Side-chain substitutions in a minibinder against a Streptomyces secreted protein

The target, a secreted protein or lipoprotein from Streptomyces, or possibly one domain of it: MASSADPGAPLEAAYRKYWDEKVKAYGKASIEGTDLKKYAVAEAYTQAETEVKALKAKGLVATGKPVLAPTVTSVDTARKTPQGSLTDCTDISRWELVKQSSGQAVTLPKGRLTKYVTKVAAEKWYGHWVIVKVTPEDQAC

The starting binder, 76 residues long: GDEDEDEEESEDENEEIREKLYLIIKDYLENGSLSEELKTFIKKNPSRIRKLMKRSPGDSEVFYLFFEELEEVVDQ

Structure prediction before any mutation:
């Protein structure tokens, strides 16, 4: 504990938990029974909630999961509310939308990126990191 | 990628449009209709919206799923 502590490791862990909960929610097109609220606030929560509701409205779920490669880029604890950021190379090539009724894959645009840069902003509230904003970019990695 | 890879006004404008699209879709899912302010926003930005809907990274696939609904608003 007193040596080699990485101040970015708890932030990375919170980001991975956020994705774990998002994957669970997409897998059943519902946030009920997930811990998404534990790891996401603000835009990160409301946008994920909207995405899941959209899947439900279209009769879709997702199968598989992303492969994440996050790198913490800053942790600023000199502020009253600590802030952090990370950049991920998010690979969703094995995270697919299917019709819930049949398992049939959804056709998506051929030119879309499936491995791309994602910028993530987070804050630390009462000793716990929460994801505030997640911004995928039109940049491959 | 922030400052070094920025297409300056393009990156900021894309994020604003993305945030608005989420609000539009949320409002549509909850209320079954769009406000005139949101319709006006869609009509002012059609090529940017189409670009995002076709090239959005995968966790933004929600935009693509509502492409036809949004196009109907643009075509009014």
């Amino acid at each position: 504990m007193a040596s080699s502590a990485d101040p970015g490791a708890p932030l990375e862990a919170a980001y991975r938990k956020y994705w774990d909960e998002k994957v669970k929610a997409y897998g059943k097109a519902s946030i009920e029974g997930t811990d998404l609220k534990k790891y996401a606030v603000a835009e990160a929560y409301t946008q994920a909630e909207t995405e899941v509701k959209a899947l439900k409205a279209k009769g879709l779920v997702a199968t598989g999961k992303p492969v994440l490669a996050p790198t913490v880029t800053s942790v600023d604890t000199a502020r009253k509310t600590p802030q952090g950021s990370l950049t991920d190379c998010t690979d969703i090539s094995r995270w697919e939308l299917v019709k819930q009724s049949s398992g049939q894959a959804v056709t998506l645009p051929k030119g879309r990126l499936t491995k791309y840069v994602t910028k993530v902003a987070a804050e630390k509230w009462y000793g716990h990191w929460v994801i505030v904003k997640v911004t995928p970019e039109d940049q491959a990695c | 990628g922030d400052e070094d890879e920025d297409e300056e006004e393009s990156e900021d404008e894309n994020e604003e449009i993305r945030e608005k699209l989420y609000l539009i879709i949320k409002d549509y899912l909850e209320n079954g209709s769009l406000s005139e302010e949101l319709k006006t926003f869609i009509k002012k930005n059609p090529s940017r919206i189409r670009k995002l809907m076709k090239r959005s990274p995968g966790d933004s696939e929600v935009f693509y799923l509502f492409f036809e609904e949004l196009e109907e608003v643009v075509d009014q």

The site combines a helical face of the target, from Glu43 to Lys58, with a loop around Leu108 to Leu113 and a stretch from Lys133 to Asp138. The binder's first helix lies along the helical face and reaches Lys133, while its third touches Lys58 and the loop. All structures and binding outcomes here are computer predictions, not measurements. Each mutant is built on and compared with the reference, the best design up to that point.

The first mutant carries E61D. In the binder's third helix, Glu61 rests against target Leu108 and forms a salt bridge with Arg112. E61D is a predicted gain for binding and becomes the reference. Asp61 keeps both interactions and also packs against Arg112, so the shorter acid probably fits this loop more snugly.

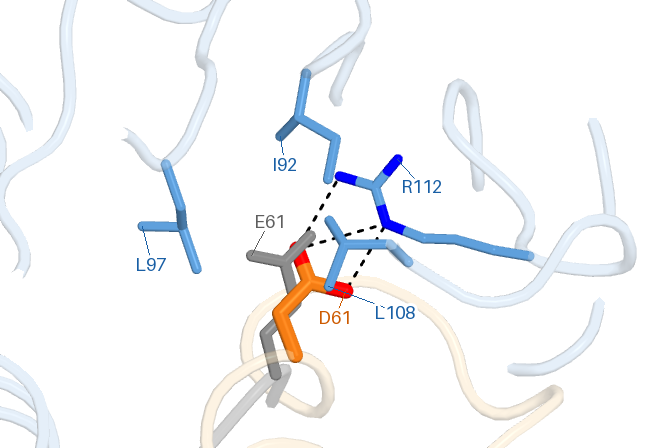
E61D near target Leu108 and Arg112, with the old side chain gray, the new one orange and target residues blue. Throughout, dashed lines are the polar contacts of just the one model drawn; the text follows the consensus of the predictions, so the two can differ.

E8F replaces a glutamate early in the first helix that has no steady target contact. As for E8F, the binder is predicted to bind about as well as before, and the reference stays. Phe8 finds no partner either, and an aromatic ring presumably offers little without a surface to cover.

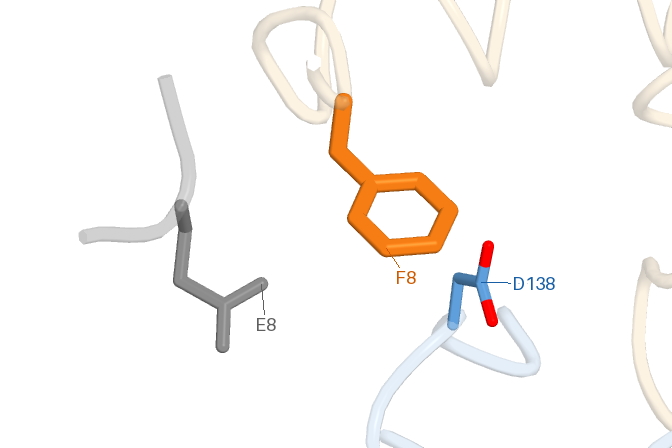
E8F near target Asp138, with the old binder laid onto the new pose.

E69Q removes the charge from third-helix Glu69, which pairs with target Lys58. I read E69Q as a non-event for predicted binding, and it is not kept. Gln69 only grazes Lys58, suggesting that this salt bridge contributes little.

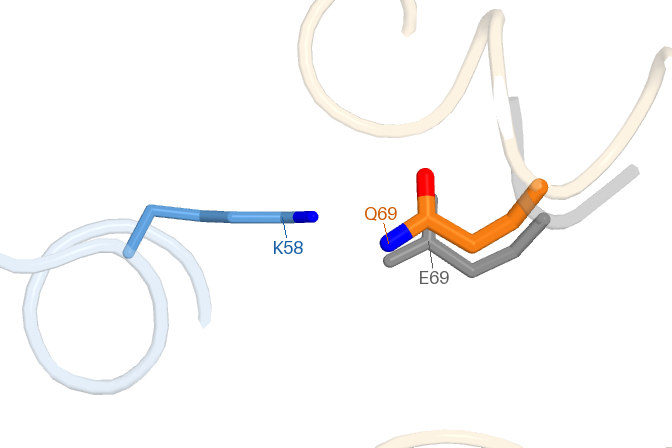
E69Q beside target Lys58.

R18M and R55K come together. First-helix Arg18 lies against target Pro136, and second-helix Arg55 pairs with Asp138. With these substitutions, the modelled complex seems far more loosely bound, and both are dropped. Met18 has no steady contact, and Lys55 only brushes Asp138 and the nearby loop. Either loss could be responsible.

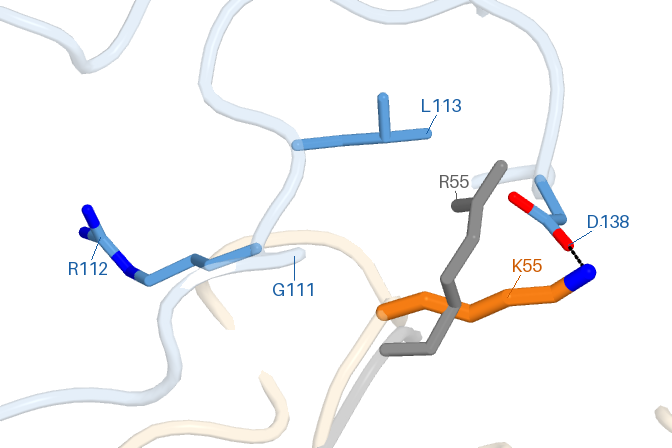
R55K near target Gly111, Arg112, Leu113 and Asp138.

E19Q and K20M alter neighbors in the first helix. Glu19 sits near the like charge of target Glu43, while Lys20 has no steady contact. This mutant is a stronger predicted hit than the reference and replaces it. Gln19 hydrogen-bonds to target Gln47, and Met20 stays clear of the target. Trading repulsion for a hydrogen bond is the likely benefit, although neither substitution is tested alone.

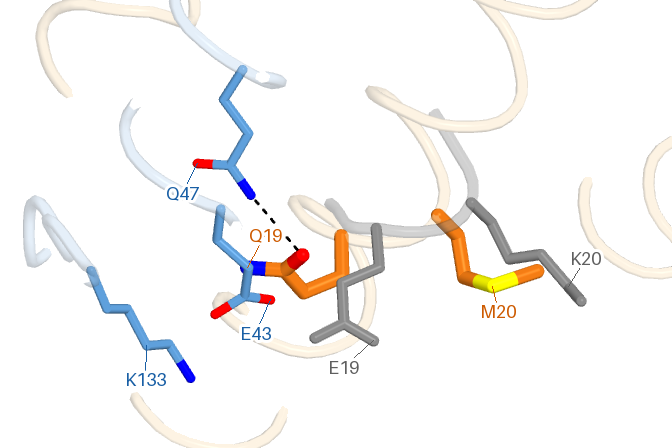
E19Q and K20M, with target Glu43, Gln47 and Lys133.

K54D and R55N change the end of the second helix. Lys54 touches target Pro109, while Arg55 pairs with Asp138 and makes a backbone hydrogen bond with Leu113. With this pair, the binder is predicted to grip the target worse, so the reference stands. Both new residues make only glancing contact. Binder Ser56 and Gly58 pick up backbone bonds to Leu113, but these apparently do not make up for the lost interactions.

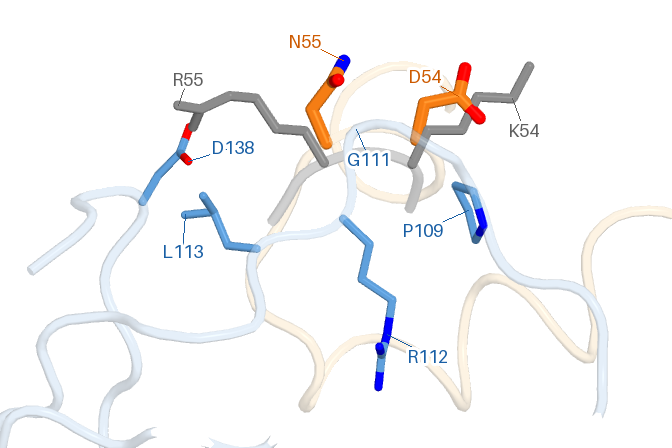
R55N and K54D near target Pro109, Arg112, Leu113 and Asp138.

In the mutant with K26R and Y64L, first-helix Lys26 starts out skimming target Thr50, and third-helix Tyr64 covers Leu108 and Pro109. The pair is a predicted loss for binding and is set aside. Arg26 gains a salt bridge with target Glu49, but Leu64 reaches only Pro109, and binder Lys54 and Asp61 lose contact with Pro109 and Leu108, respectively. Thinner packing over this nonpolar patch may outweigh the new charge pair.

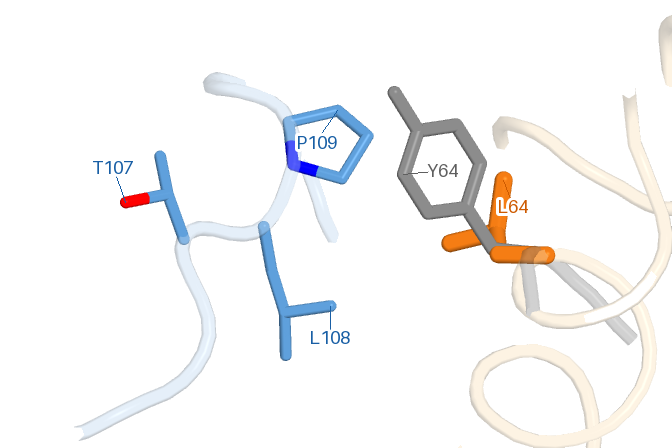
Y64L beside target Thr107, Leu108 and Pro109.

S56G removes the side chain of Ser56, which lies in the loop between the binder's second and third helices and lightly touches target Leu113. With S56G, the binder ends up binding better in the prediction, and this becomes the reference. Gly56 makes a backbone hydrogen bond with Leu113, while the salt bridge from Arg55 to target Asp138 disappears. Glycine's flexibility plausibly lets the two backbones meet more comfortably.

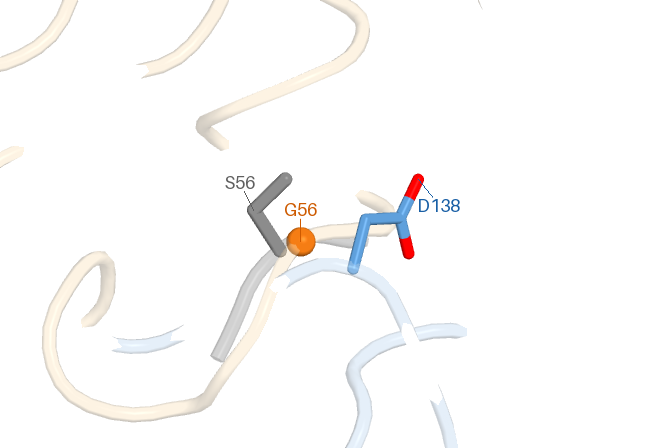
S56G with target Asp138.

F66D and E69S both fall in the third helix. Phe66 sits against target Ala54 and Lys58, and Glu69 pairs with that same lysine. The way I see it, this is a large predicted loss for binding, and it is discarded. The mutant cannot be placed on the target with confidence, so its contacts are unknown. Since E69Q is tolerated, I suspect the exchange of a nonpolar ring for a charge at 66, though serine at 69 may also contribute.

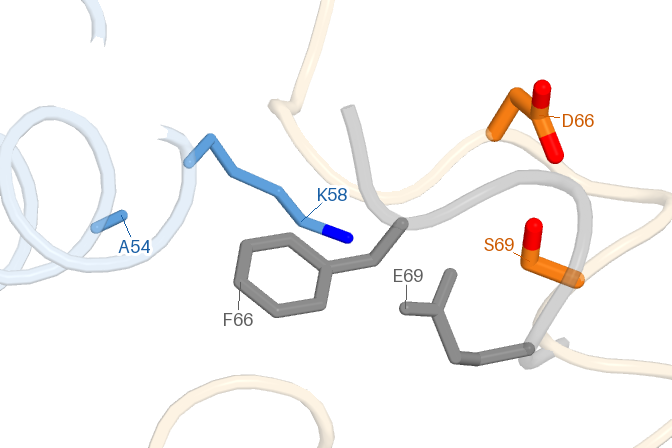
F66D and E69S near target Ala54 and Lys58, with the mutant laid onto the earlier design's pose.

Next are R18V and K54Q. Arg18 lies against target Pro136 and hydrogen-bonds to its backbone, while Lys54 touches Pro109 and shares a backbone bond with Arg112. With these two, the predicted complex seems much more loosely bound, and the reference is unchanged. Val18 makes no steady contact, Gln54 only skims the loop, and binder Glu11 loses its bond to the backbone of target Asp138. Valine probably lacks the reach needed at 18, but the changes at 54 could matter too.

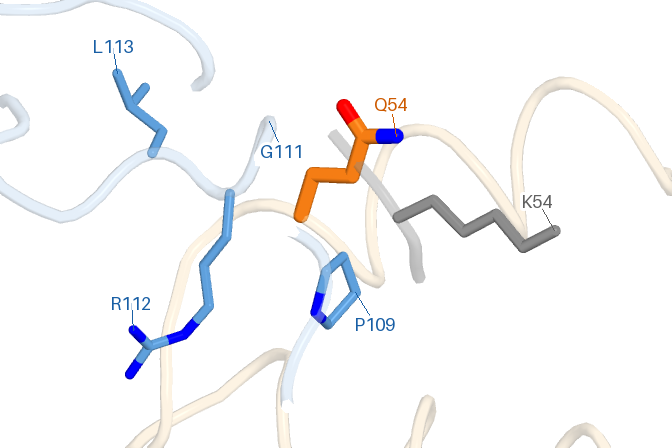
K54Q beside target Pro109, Gly111, Arg112 and Leu113.

M53L changes a second-helix methionine that just brushes target Pro109. The binder with M53L is a comparable predicted hit to the reference, which stays. Leu53 makes the same faint contact, as might be expected when nonpolar residues of similar size are exchanged at the margin.

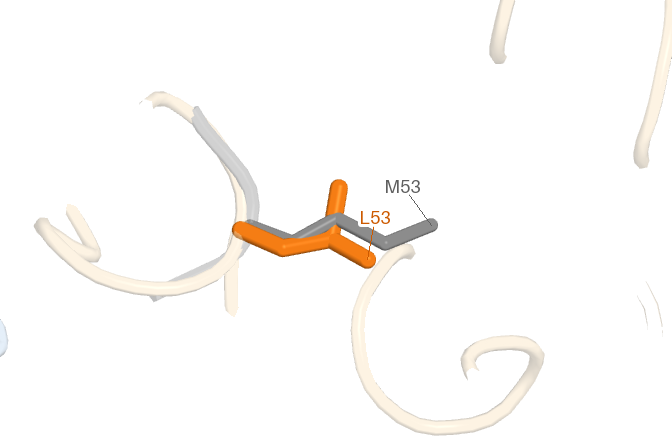
M53L, with no target residue close enough to be drawn.

R18L is combined with D59W. Arg18 holds target Pro136 as before, and third-helix Asp59 touches Pro136 while sitting near the like charge of Glu51. With this combination, the modelled binder grips the target far worse, and it is not adopted. Leu18 has no steady contact, and Trp59 only grazes Glu51, so neither holds Pro136. Every mutant lacking Arg18 fares much worse, which suggests it is an anchor, although each carries a second substitution.

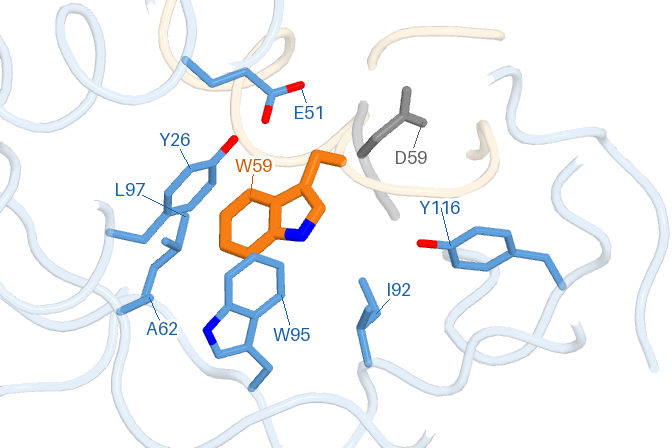
D59W among target Tyr26, Glu51, Ile92, Trp95, Leu97 and Tyr116.

R55K now appears alone, at a point where Arg55 only brushes target Gly111, Arg112, Leu113 and Asp138. R55K is predicted to be binding-neutral and is not carried forward. Lys55 makes the same light contacts. This points toward R18M as the cause of the earlier double mutant's loss, with the caveat that Arg55 still has its salt bridge in that earlier reference.

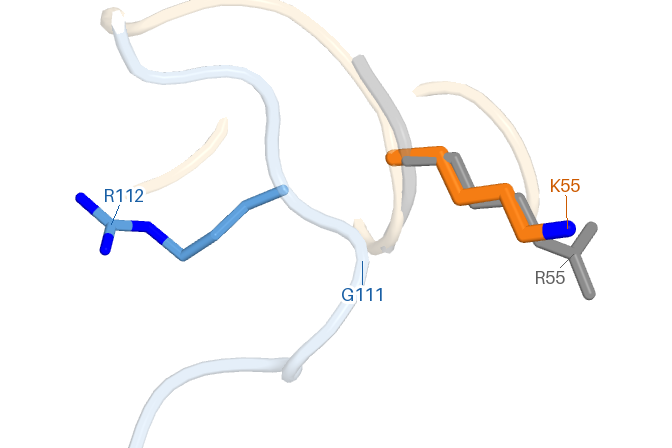
R55K beside target Gly111 and Arg112.

E69D shortens the acid that pairs with target Lys58. As for E69D, the binder is expected to bind worse, so Glu69 stays. Asp69 keeps the salt bridge, and binder Val62 gains contact with target Ala54, so the contacts do not explain the decline. Aspartate suits helices less well than glutamate or glutamine, which could account for it.

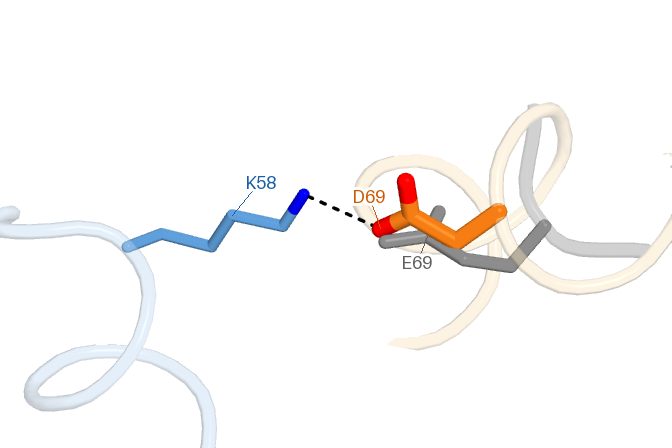
E69D beside target Lys58.

N14H and M53A alter two peripheral residues: first-helix Asn14 grazes target Asp138, and Met53 grazes Pro109. To my reading, the pair is a predicted loss for binding, and neither is retained. His14 settles against Asp138, but binder Glu11 loses its bond to that residue's backbone. Ala53 remains marginal. The lost bond or reduced bulk in the second helix might be responsible.

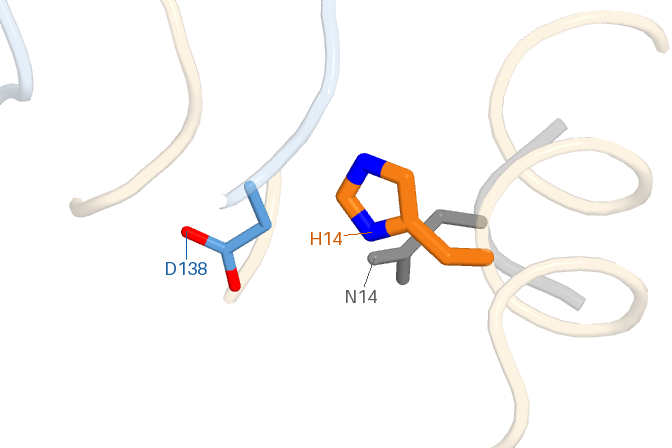
N14H beside target Asp138.

Y22Q and D61Q affect separate parts of the interface. First-helix Tyr22 spans target Gln47, Thr50 and Glu51 and hydrogen-bonds to Glu51, while Asp61 touches Leu108 and pairs with Arg112. With both substitutions, the computed complex seems more loosely bound, and the reference holds. Gln22 keeps the Gln47 contact and the hydrogen bond but covers less of the helix, and binder Gln19 loses its bond to Gln47. Gln61 keeps Leu108 but gives up Arg112. Lost ring packing and lost charge pairing are both plausible causes.

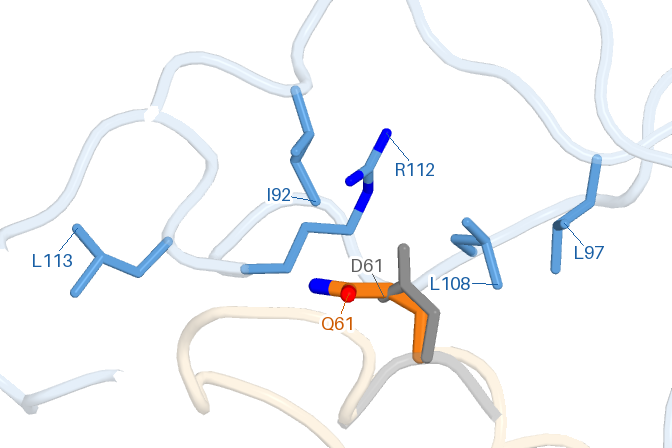
D61Q near target Leu108, Arg112 and Leu113.

Q19L and G56Y replace Gln19, which hydrogen-bonds to target Gln47, and Gly56, whose backbone bonds to Leu113. This mutant is a weaker predicted hit than the reference and is left behind. Leu19 only skims Glu43 and Gln47. Tyr56 trades Leu113 for contacts from Pro136 to Asp138, including a hydrogen bond to the Pro136 backbone, and Arg55 regains its bonds to Leu113 and Asp138. These additions apparently fail to offset the lost bond at 19, the rearranged loop, or both.

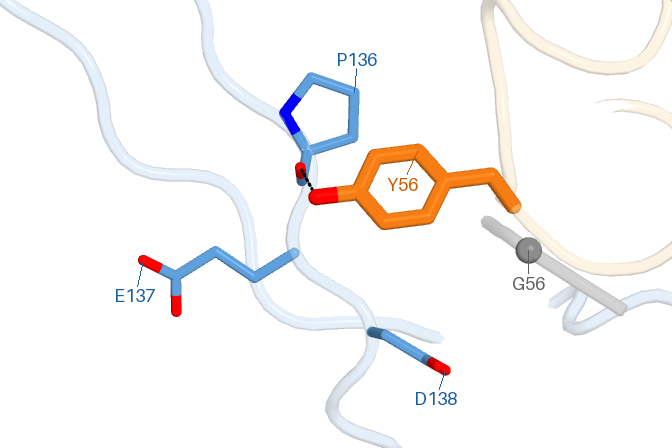
G56Y beside target Pro136, Glu137 and Asp138.

The best design overall carries E61D, E19Q, K20M and S56G. It is predicted to bind far better than the start, with a confidently modelled interface.

Its sequence: GDEDEDEEESEDENEEIRQMLYLIIKDYLENGSLSEELKTFIKKNPSRIRKLMKRGPGDSDVFYLFFEELEEVVDQ

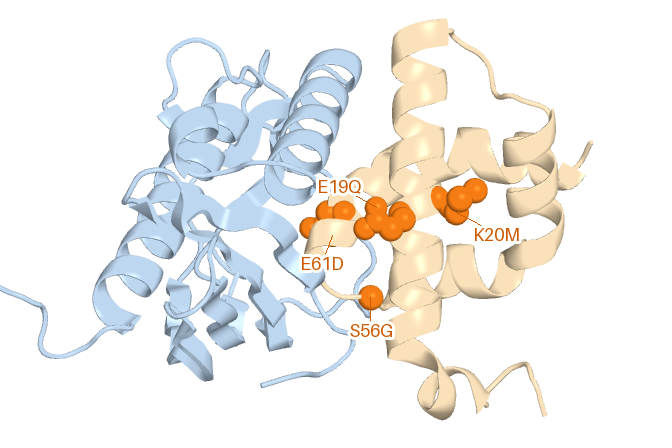
The final complex, with the target pale blue, the binder pale orange and side chains that differ from the start as orange spheres.

Against this target, the predictions favor a short acid at binder position 61 beside target Arg112 and glycine at 56 against the Leu113 backbone, each supported by a single substitution. Evidence from paired substitutions favors arginine at 18 reaching Pro136, a neutral hydrogen-bonding residue at 19 facing Gln47, and lysine at 54 by Pro109. It also favors aromatic rings at 22 on the target helix, at 64 over Pro109, and at 66 against Ala54 and Lys58. Position 69 accepts glutamate or glutamine, while 8, 53 and 55 tolerate the substitutions tried singly.

The predictions argue against aspartate at 69 and, less directly, against nonpolar replacements for Arg18, an acid facing target Glu43, a charge at 66, and bulky rings at 56 or 59. An extra salt bridge or contact does not reliably improve predicted binding when existing packing or hydrogen bonds are lost along with it.